# Substitutions in an antibody Fv against an Erythrobacteraceae lipoprotein

Target lipoprotein (possibly a single domain): MRIAILCAALVLTACGDTGEQARQPDVAEPSAPRAAERAATLEALGEADIRSARLEGELACTFRRENGQAPIFFGRGNVLDDAGAVAAVKYDGSVRRLAMEGRGGYDAMADGARFGGQGLTLTIDRAGDEPVAEEPQVAMESPIYPATLTFTGPGEARQSIDGLFECGP

Starting Fv: VH: EVQLAESGGGLVQPGGSLRLSCAASGFDFSSYTMHWVRQVTGNGLEWVSTIYKSGITRYSDSVKGRFTVSRENAKNALFLQINGLRAGDTAVYYCARTTPDDFFAFDLWGRGTLVTVSS VL: DIQMTQSPSSLSASLGDRVTITCRASQTKFSFYNWYQQKPGKAPKLLIYGASSLQIGVPSRFSGSGSGTDFTLTISSLQPEDFATYYCQQVKLFGLFTFGQGTRLEIK

Predicted structure:
């Protein structure tokens, strides 16, 4: 079985010439099968996971799949700092430290930035500058933006996750 | 030897002002985020203000526009200018610092300084 | 808009008792959770940070647990020096710090 069966109409026909290539490229097309048939993805970070990453920075950003859930990305950085921000994700059962590409610390991360490290690449893009509607007092604390997290693991297809990006303050 | 010490509290009339000071010793003050927390008699703790090592400041809504936090890193000193004082501002004022592990827990507190606002 | 509710507000217990204090947060934003002890006339002292991590110098009879909106501080075997008021704290992405109303622990 290959994911191409569910997406036969869009048949990307991505790959090669072996018997396996008749079905799929290295990139598996997702389907509604059990999670074991999917590429590894980002897992929820607990407080112990975040602590173990030993991230530096006086301000933080999180990415969550849904409001009220644990983050799958946690980043730290300083304001007015040329050094790039740092972040943690949990992938394939282990916590991975990522470094922001470029300079600008917390401010650059809060606008949306690219991260890399330990075989992973990750980009966060905010869906515009309008935060999720909240009571004005709550919105001023740490605005929440709709955002897309794009992620590639080692030897894996690129994944795109819609969610909520929150930085404070 | 690692310690914080507040001063500058006292009795003041409504509408008055005070400048609170916090002296730090025994650690690299300029590397820490610093906070003010107050405790109204018979009530719990209330966060008042934060100043990051970058100089960015934050305030609770109850004090915004009336209180100003500042720091002088060369003097290892944190300050809180408190203006337009009201009866509800009567409290013991503590300074505190953030933990080195960045969970923003307050791992060091001063003894506090009492501000009393009464007519 | 009460963001942190501790229970109980006061508690009487005997030496050697196991004591639990709970804290409930309104959870619309990602947060960290810490616990403090305060004795009369003294500053608060950090006990637990990040919900479950024990601060250096704090006896191992103290522990913290919880996730989401419900957090617990436990004292496994109460000692004379543990009679104090305990506060939980919510930290929202370094922008706001909210304390629970406190739990006073007294000698039975």

Binder residues carry H: (heavy chain) or L: (light chain), target residues have no prefix, and numbering is sequential along each chain. All structures and effects on binding were computed rather than measured.

The site spanned helix residues Glu47, Ile50 and Arg51, strand residues including Glu58, Leu59 and Phe74, and loop residues such as Pro71 and Pro169. Initially, CDR-H2 lay against Glu58 and CDR-L1 reached the helix. Each candidate was compared with the parent, the best design at that point.

## H:Y52H/L:T28K

H:Tyr52 (CDR-H2) packed against Glu58, Leu59 and Pro169, while L:Thr28 (CDR-L1) grazed Arg64, Asn67 and Ile144. The pair was predicted to be inconsequential, and the parent stayed. In a shifted pose, histidine retained Leu59 and Pro169, suggesting that a smaller ring could serve here.

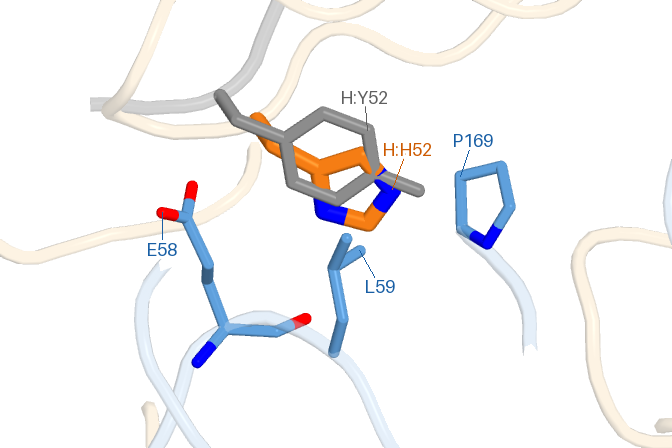
H:Y52H beside Glu58, Leu59 and Pro169, with the old side chain gray, the new one orange and target residues blue. Only one of the repeated predictions is pictured each time, with dashes for its possible hydrogen bonds; only those that persist from model to model count as bonds in the text.

## H:R58K/L:K92V

H:Arg58 (CDR-H2) rested on Pro169, and L:Lys92 (CDR-L3) formed a salt bridge with Glu141. The computed effect on binding was positive, and this candidate became the parent. Both new residues made only glancing contacts, but H:Ile56 gained Pro169, L:Phe30 gained Gly46, and L:Tyr33 formed a backbone hydrogen bond to Glu47. Shorter side chains may have let neighbors settle closer.

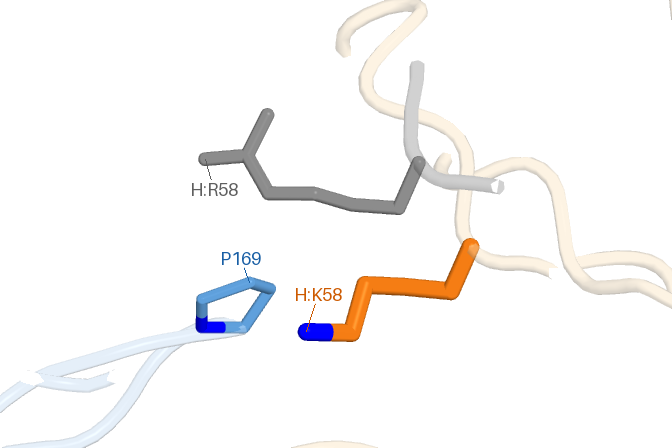
H:R58K near Pro169.

## H:Y52D/H:K58I

H:Tyr52 covered Glu58, Leu59 and Pro169, the last also brushed by H:Lys58. These substitutions rendered the modelled binder far less sticky, and both were dropped. No reliable pose emerged. Aspartate would remove ring packing and put negative charge beside Glu58, although isoleucine may have contributed.

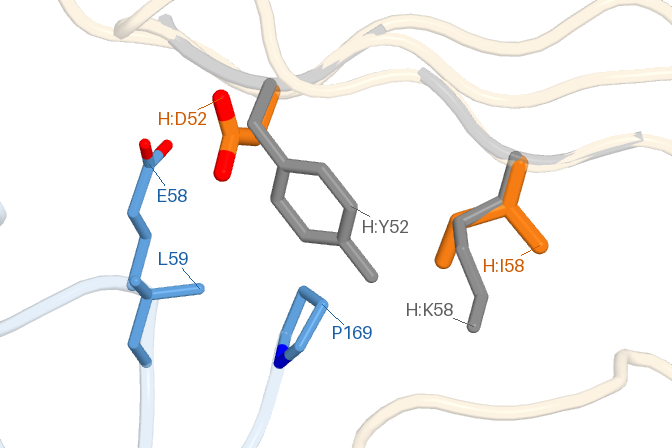
H:Y52D/H:K58I laid onto the parent's pose, with Glu58, Leu59 and Pro169.

## H:K53T/L:S31Y/L:Y49W

H:Lys53 (CDR-H2) packed on Glu58 and bonded to it through the backbone. L:Ser31 (CDR-L1) skimmed Glu47, and framework L:Tyr49 skimmed Arg51. The candidate was classed as strongly affinity-reducing in prediction and was discarded. Threonine added a hydrogen bond to Glu58 and tryptophan packed on Arg51, while H:Ser54 lost its backbone bond to Glu58. These contacts did not readily explain so large a decline.

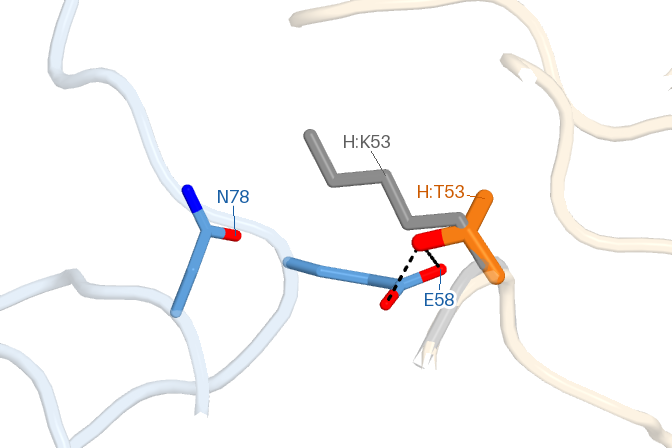
H:K53T with Glu58 and Asn78.

## H:D102S

H:Asp102 (CDR-H3) had no persistent target contact. The computed verdict was inconsequential, leaving the parent unchanged. Serine also stayed clear of the target, which probably explained the tolerance.

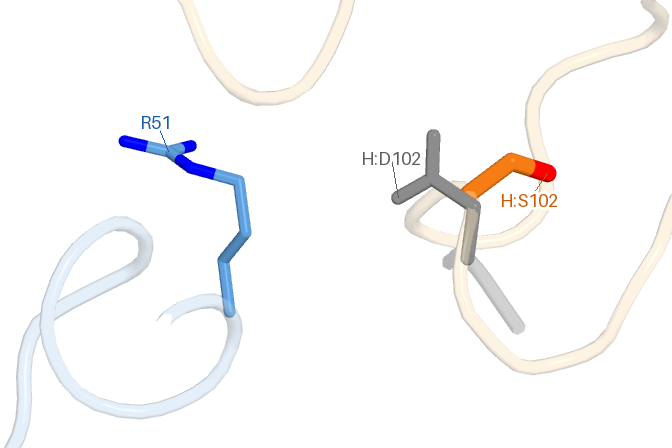
H:D102S with Arg51.

## L:L96P

L:Leu96 (CDR-L3) only grazed Met140. The predicted effect on binding was positive, and proline was carried forward. It packed on Met140, while H:Ile56 gained Leu59 and H:Lys58 bonded to the Pro169 backbone. Hydrogen bonds from H:Thr33 to Glu58 and L:Tyr33 to Glu47 disappeared. Proline restricts the backbone and may have favored a better-fitting loop shape.

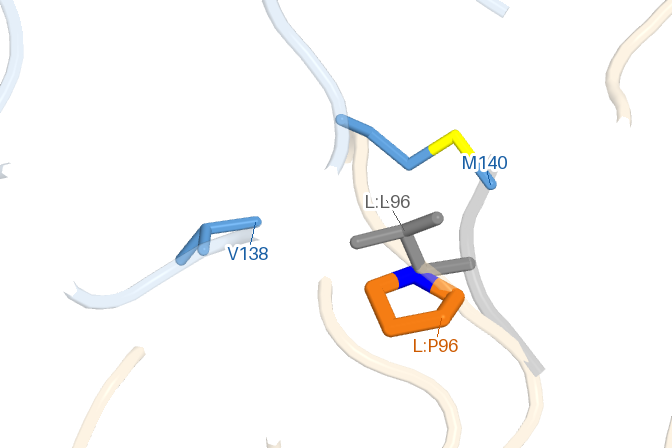
L:L96P with Val138 and Met140.

## H:F104M/L:F32L/L:A51S

H:Phe104 (CDR-H3) lightly touched Arg76, L:Phe32 (CDR-L1) packed on Glu47, and L:Ala51 (CDR-L2) brushed Glu47. The changes made the binder less sticky in the model and were not kept. The pose shifted, and of the new residues only leucine held a steady contact, with Glu47. Removing two rings may have loosened the fit.

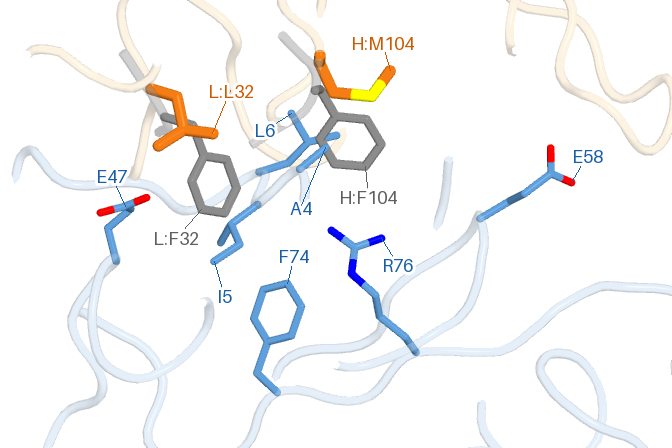
L:F32L and H:F104M, with target residues including Glu47, Glu58, Phe74 and Arg76.

## L:F30S

L:Phe30 (CDR-L1) nestled among Gly46, Ile50, Ala70 and Pro71. Serine was predicted to be affinity-reducing, so phenylalanine remained. Only a faint contact with Pro71 survived. A small polar side chain presumably could not cover this nonpolar patch, even though L:Phe32 moved against Ile50.

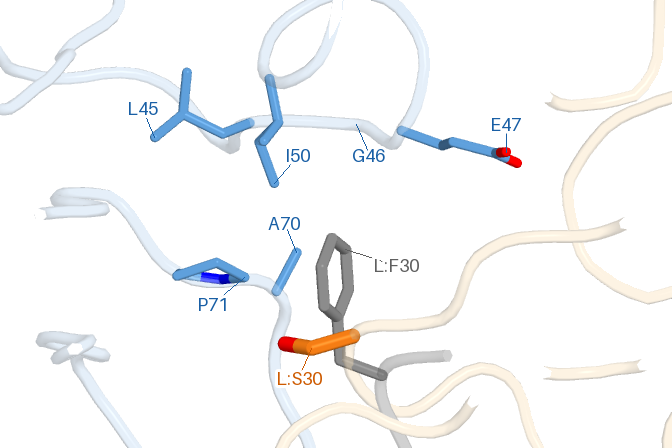
L:F30S with Leu45, Gly46, Glu47, Ile50, Ala70 and Pro71.

## H:D101S/L:F32L

H:Asp101 (CDR-H3) made no lasting contact, and L:Phe32 lay against Glu47. The computed verdict was detrimental, and the parent stood. Leucine still reached Glu47, while serine remained away from the target. This second decline involving L:F32L suggested that the broad ring fitted better, though that substitution was never tested alone.

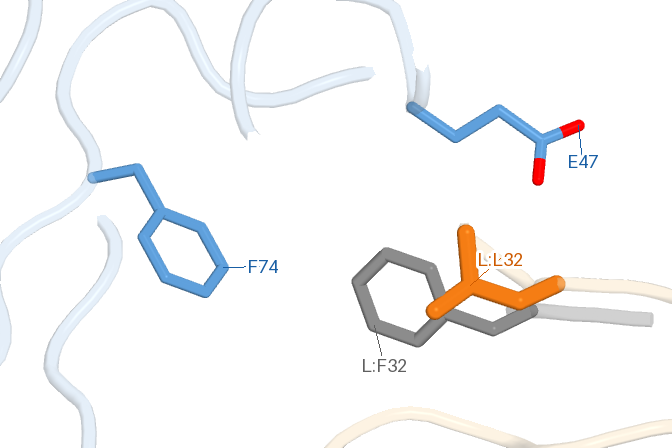
L:F32L with Glu47 and Phe74.

## H:Y52K/L:Q27Y/L:S31R

H:Tyr52 sat on Glu58, Leu59 and Pro169. In CDR-L1, L:Gln27 skimmed Gln137 and Val138, and L:Ser31 skimmed Glu47. The predicted effect on binding was strongly negative, and the candidate was set aside without a dependable pose. With histidine tolerated but neither aspartate nor lysine, H:52 appeared to need a ring, although each came with other substitutions.

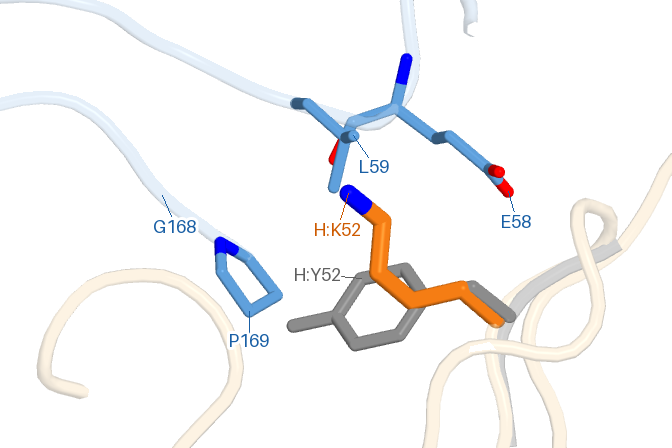
H:Y52K laid onto the parent's pose, with Glu58, Leu59, Gly168 and Pro169.

## H:D102G/L:K29R

In the current parent, H:Asp102 packed on Ile50 and formed a salt bridge with Arg76, while L:Lys29 (CDR-L1) brushed Val138. The pair left the modelled binder about as sticky as before and was not adopted. Glycine bonded to Arg76 through its backbone, perhaps offsetting the lost bridge, and arginine only grazed Glu166.

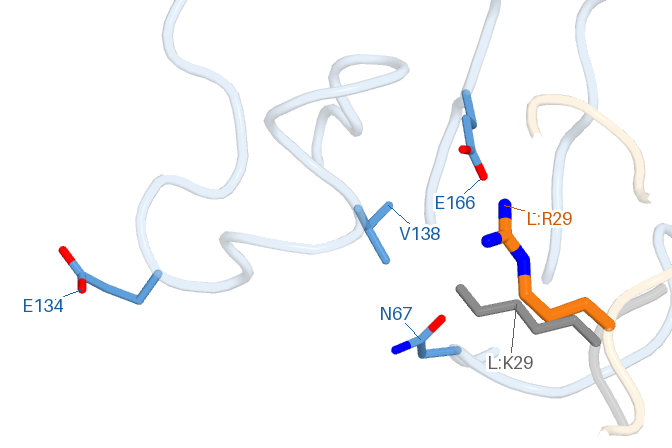
L:K29R with Asn67, Glu134, Val138 and Glu166.

## H:D102N/L:S53G/L:P96S

H:Asp102 engaged Ile50 and Arg76, L:Ser53 (CDR-L2) grazed Arg51, and L:Pro96 rested on Met140. The predicted classification was affinity-neutral, so the parent was retained. Asparagine and serine made no steady contacts, but H:Thr33 regained Glu58, H:Lys53 reached Asn78 and H:Phe103 reached Ile50. Neither the salt bridge nor the Met140 contact seemed essential, possibly because these gains compensated.

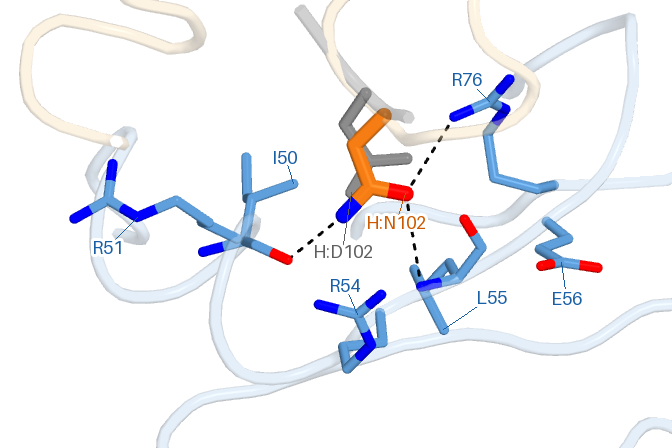
H:D102N with target residues including Ile50, Arg51 and Arg76.

## H:F103P/L:A51T/L:F97R

H:Phe103 (CDR-H3) packed on Glu47 and Arg51, L:Ala51 brushed Glu47, and L:Phe97 (CDR-L3) had no stable contact. The computed verdict was beneficial, and all three entered the parent. Proline packed on Arg76, threonine hydrogen-bonded to Glu47, and L:Tyr33 recovered its backbone bond there, while arginine stayed off the target. Better pairing of the Glu47 carboxylate plausibly helped, but no substitution was isolated.

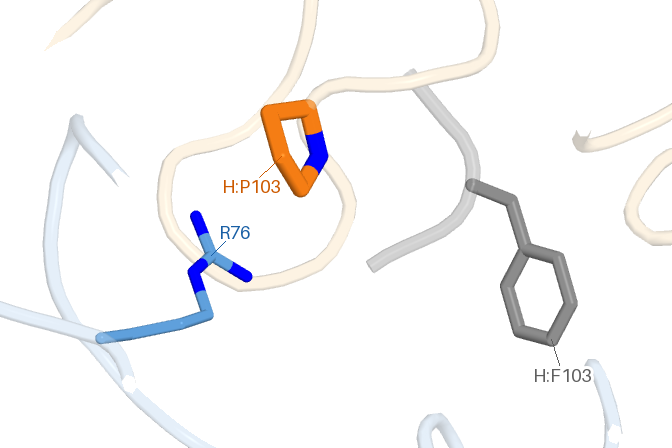
H:F103P with Arg76, the previous binder laid onto the new pose.

## H:A105K

H:Ala105 (CDR-H3) made no sustained contact. The predicted effect on binding was neutral, and alanine stayed. Lysine likewise found no target partner, so its charge probably mattered little.

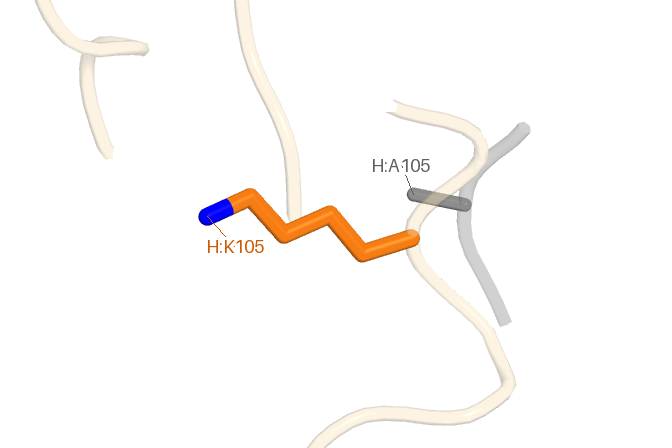
H:A105K, with no target residue close enough to draw.

## H:S31K/H:T99S/H:A105K

H:Ser31 (CDR-H1), H:Thr99 and H:Ala105 (both CDR-H3) all lacked steady contacts. The modelled binder became neither more nor less sticky, and the parent was kept. The replacements also lay outside the interface, the likely reason, although L:Phe94 lost its packing on Cys61.

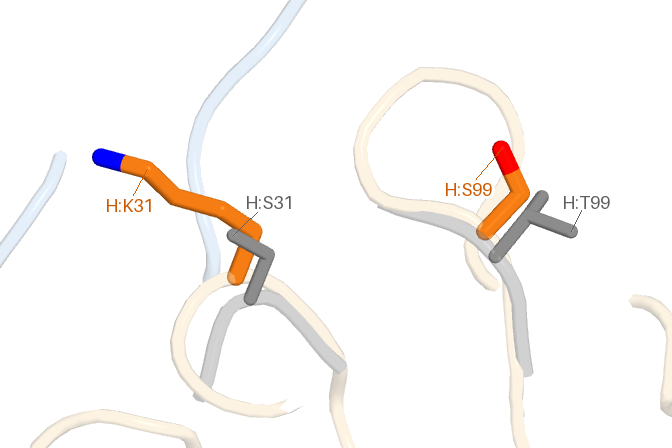
H:S31K and H:T99S, with no target residue close enough to draw.

## The best design and what the target favored

The best design carried H:R58K/H:F103P/L:A51T/L:K92V/L:L96P/L:F97R. Its interface was confidently modelled, and it was predicted to bind far better than the starting Fv.

Final Fv: VH: EVQLAESGGGLVQPGGSLRLSCAASGFDFSSYTMHWVRQVTGNGLEWVSTIYKSGITKYSDSVKGRFTVSRENAKNALFLQINGLRAGDTAVYYCARTTPDDPFAFDLWGRGTLVTVSS VL: DIQMTQSPSSLSASLGDRVTITCRASQTKFSFYNWYQQKPGKAPKLLIYGTSSLQIGVPSRFSGSGSGTDFTLTISSLQPEDFATYYCQQVVLFGPRTFGQGTRLEIK

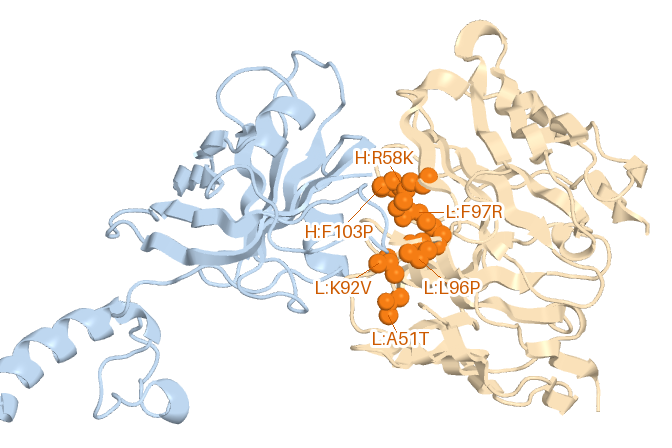
The final complex, with the target pale blue, the binder pale orange and substituted side chains as orange spheres.

The predictions favored a ring at H:52 over Leu59 and Pro169, with H:Lys53 and H:Ser54 hydrogen-bonding to Glu58 and H:Lys58 to the Pro169 backbone. On the light chain, they favored a large hydrophobic residue at L:30 against Ile50 and Pro71, probably an aromatic at L:32, and hydrogen bonds to Glu47 from L:Thr51 and the L:Tyr33 backbone. L:Phe94, never varied, packed broadly against Ala60 to Thr62 and Glu166 to Gly168. Proline suited L:96 and, alongside other changes, H:103.

The predictions argued against charge at H:52, shrinking L:Phe30 or L:Phe32, and combining H:K53T with bulkier residues at L:31 and L:49. Salt bridges from L:92 and H:102 appeared dispensable, and added lysines outside the interface brought no computed gain.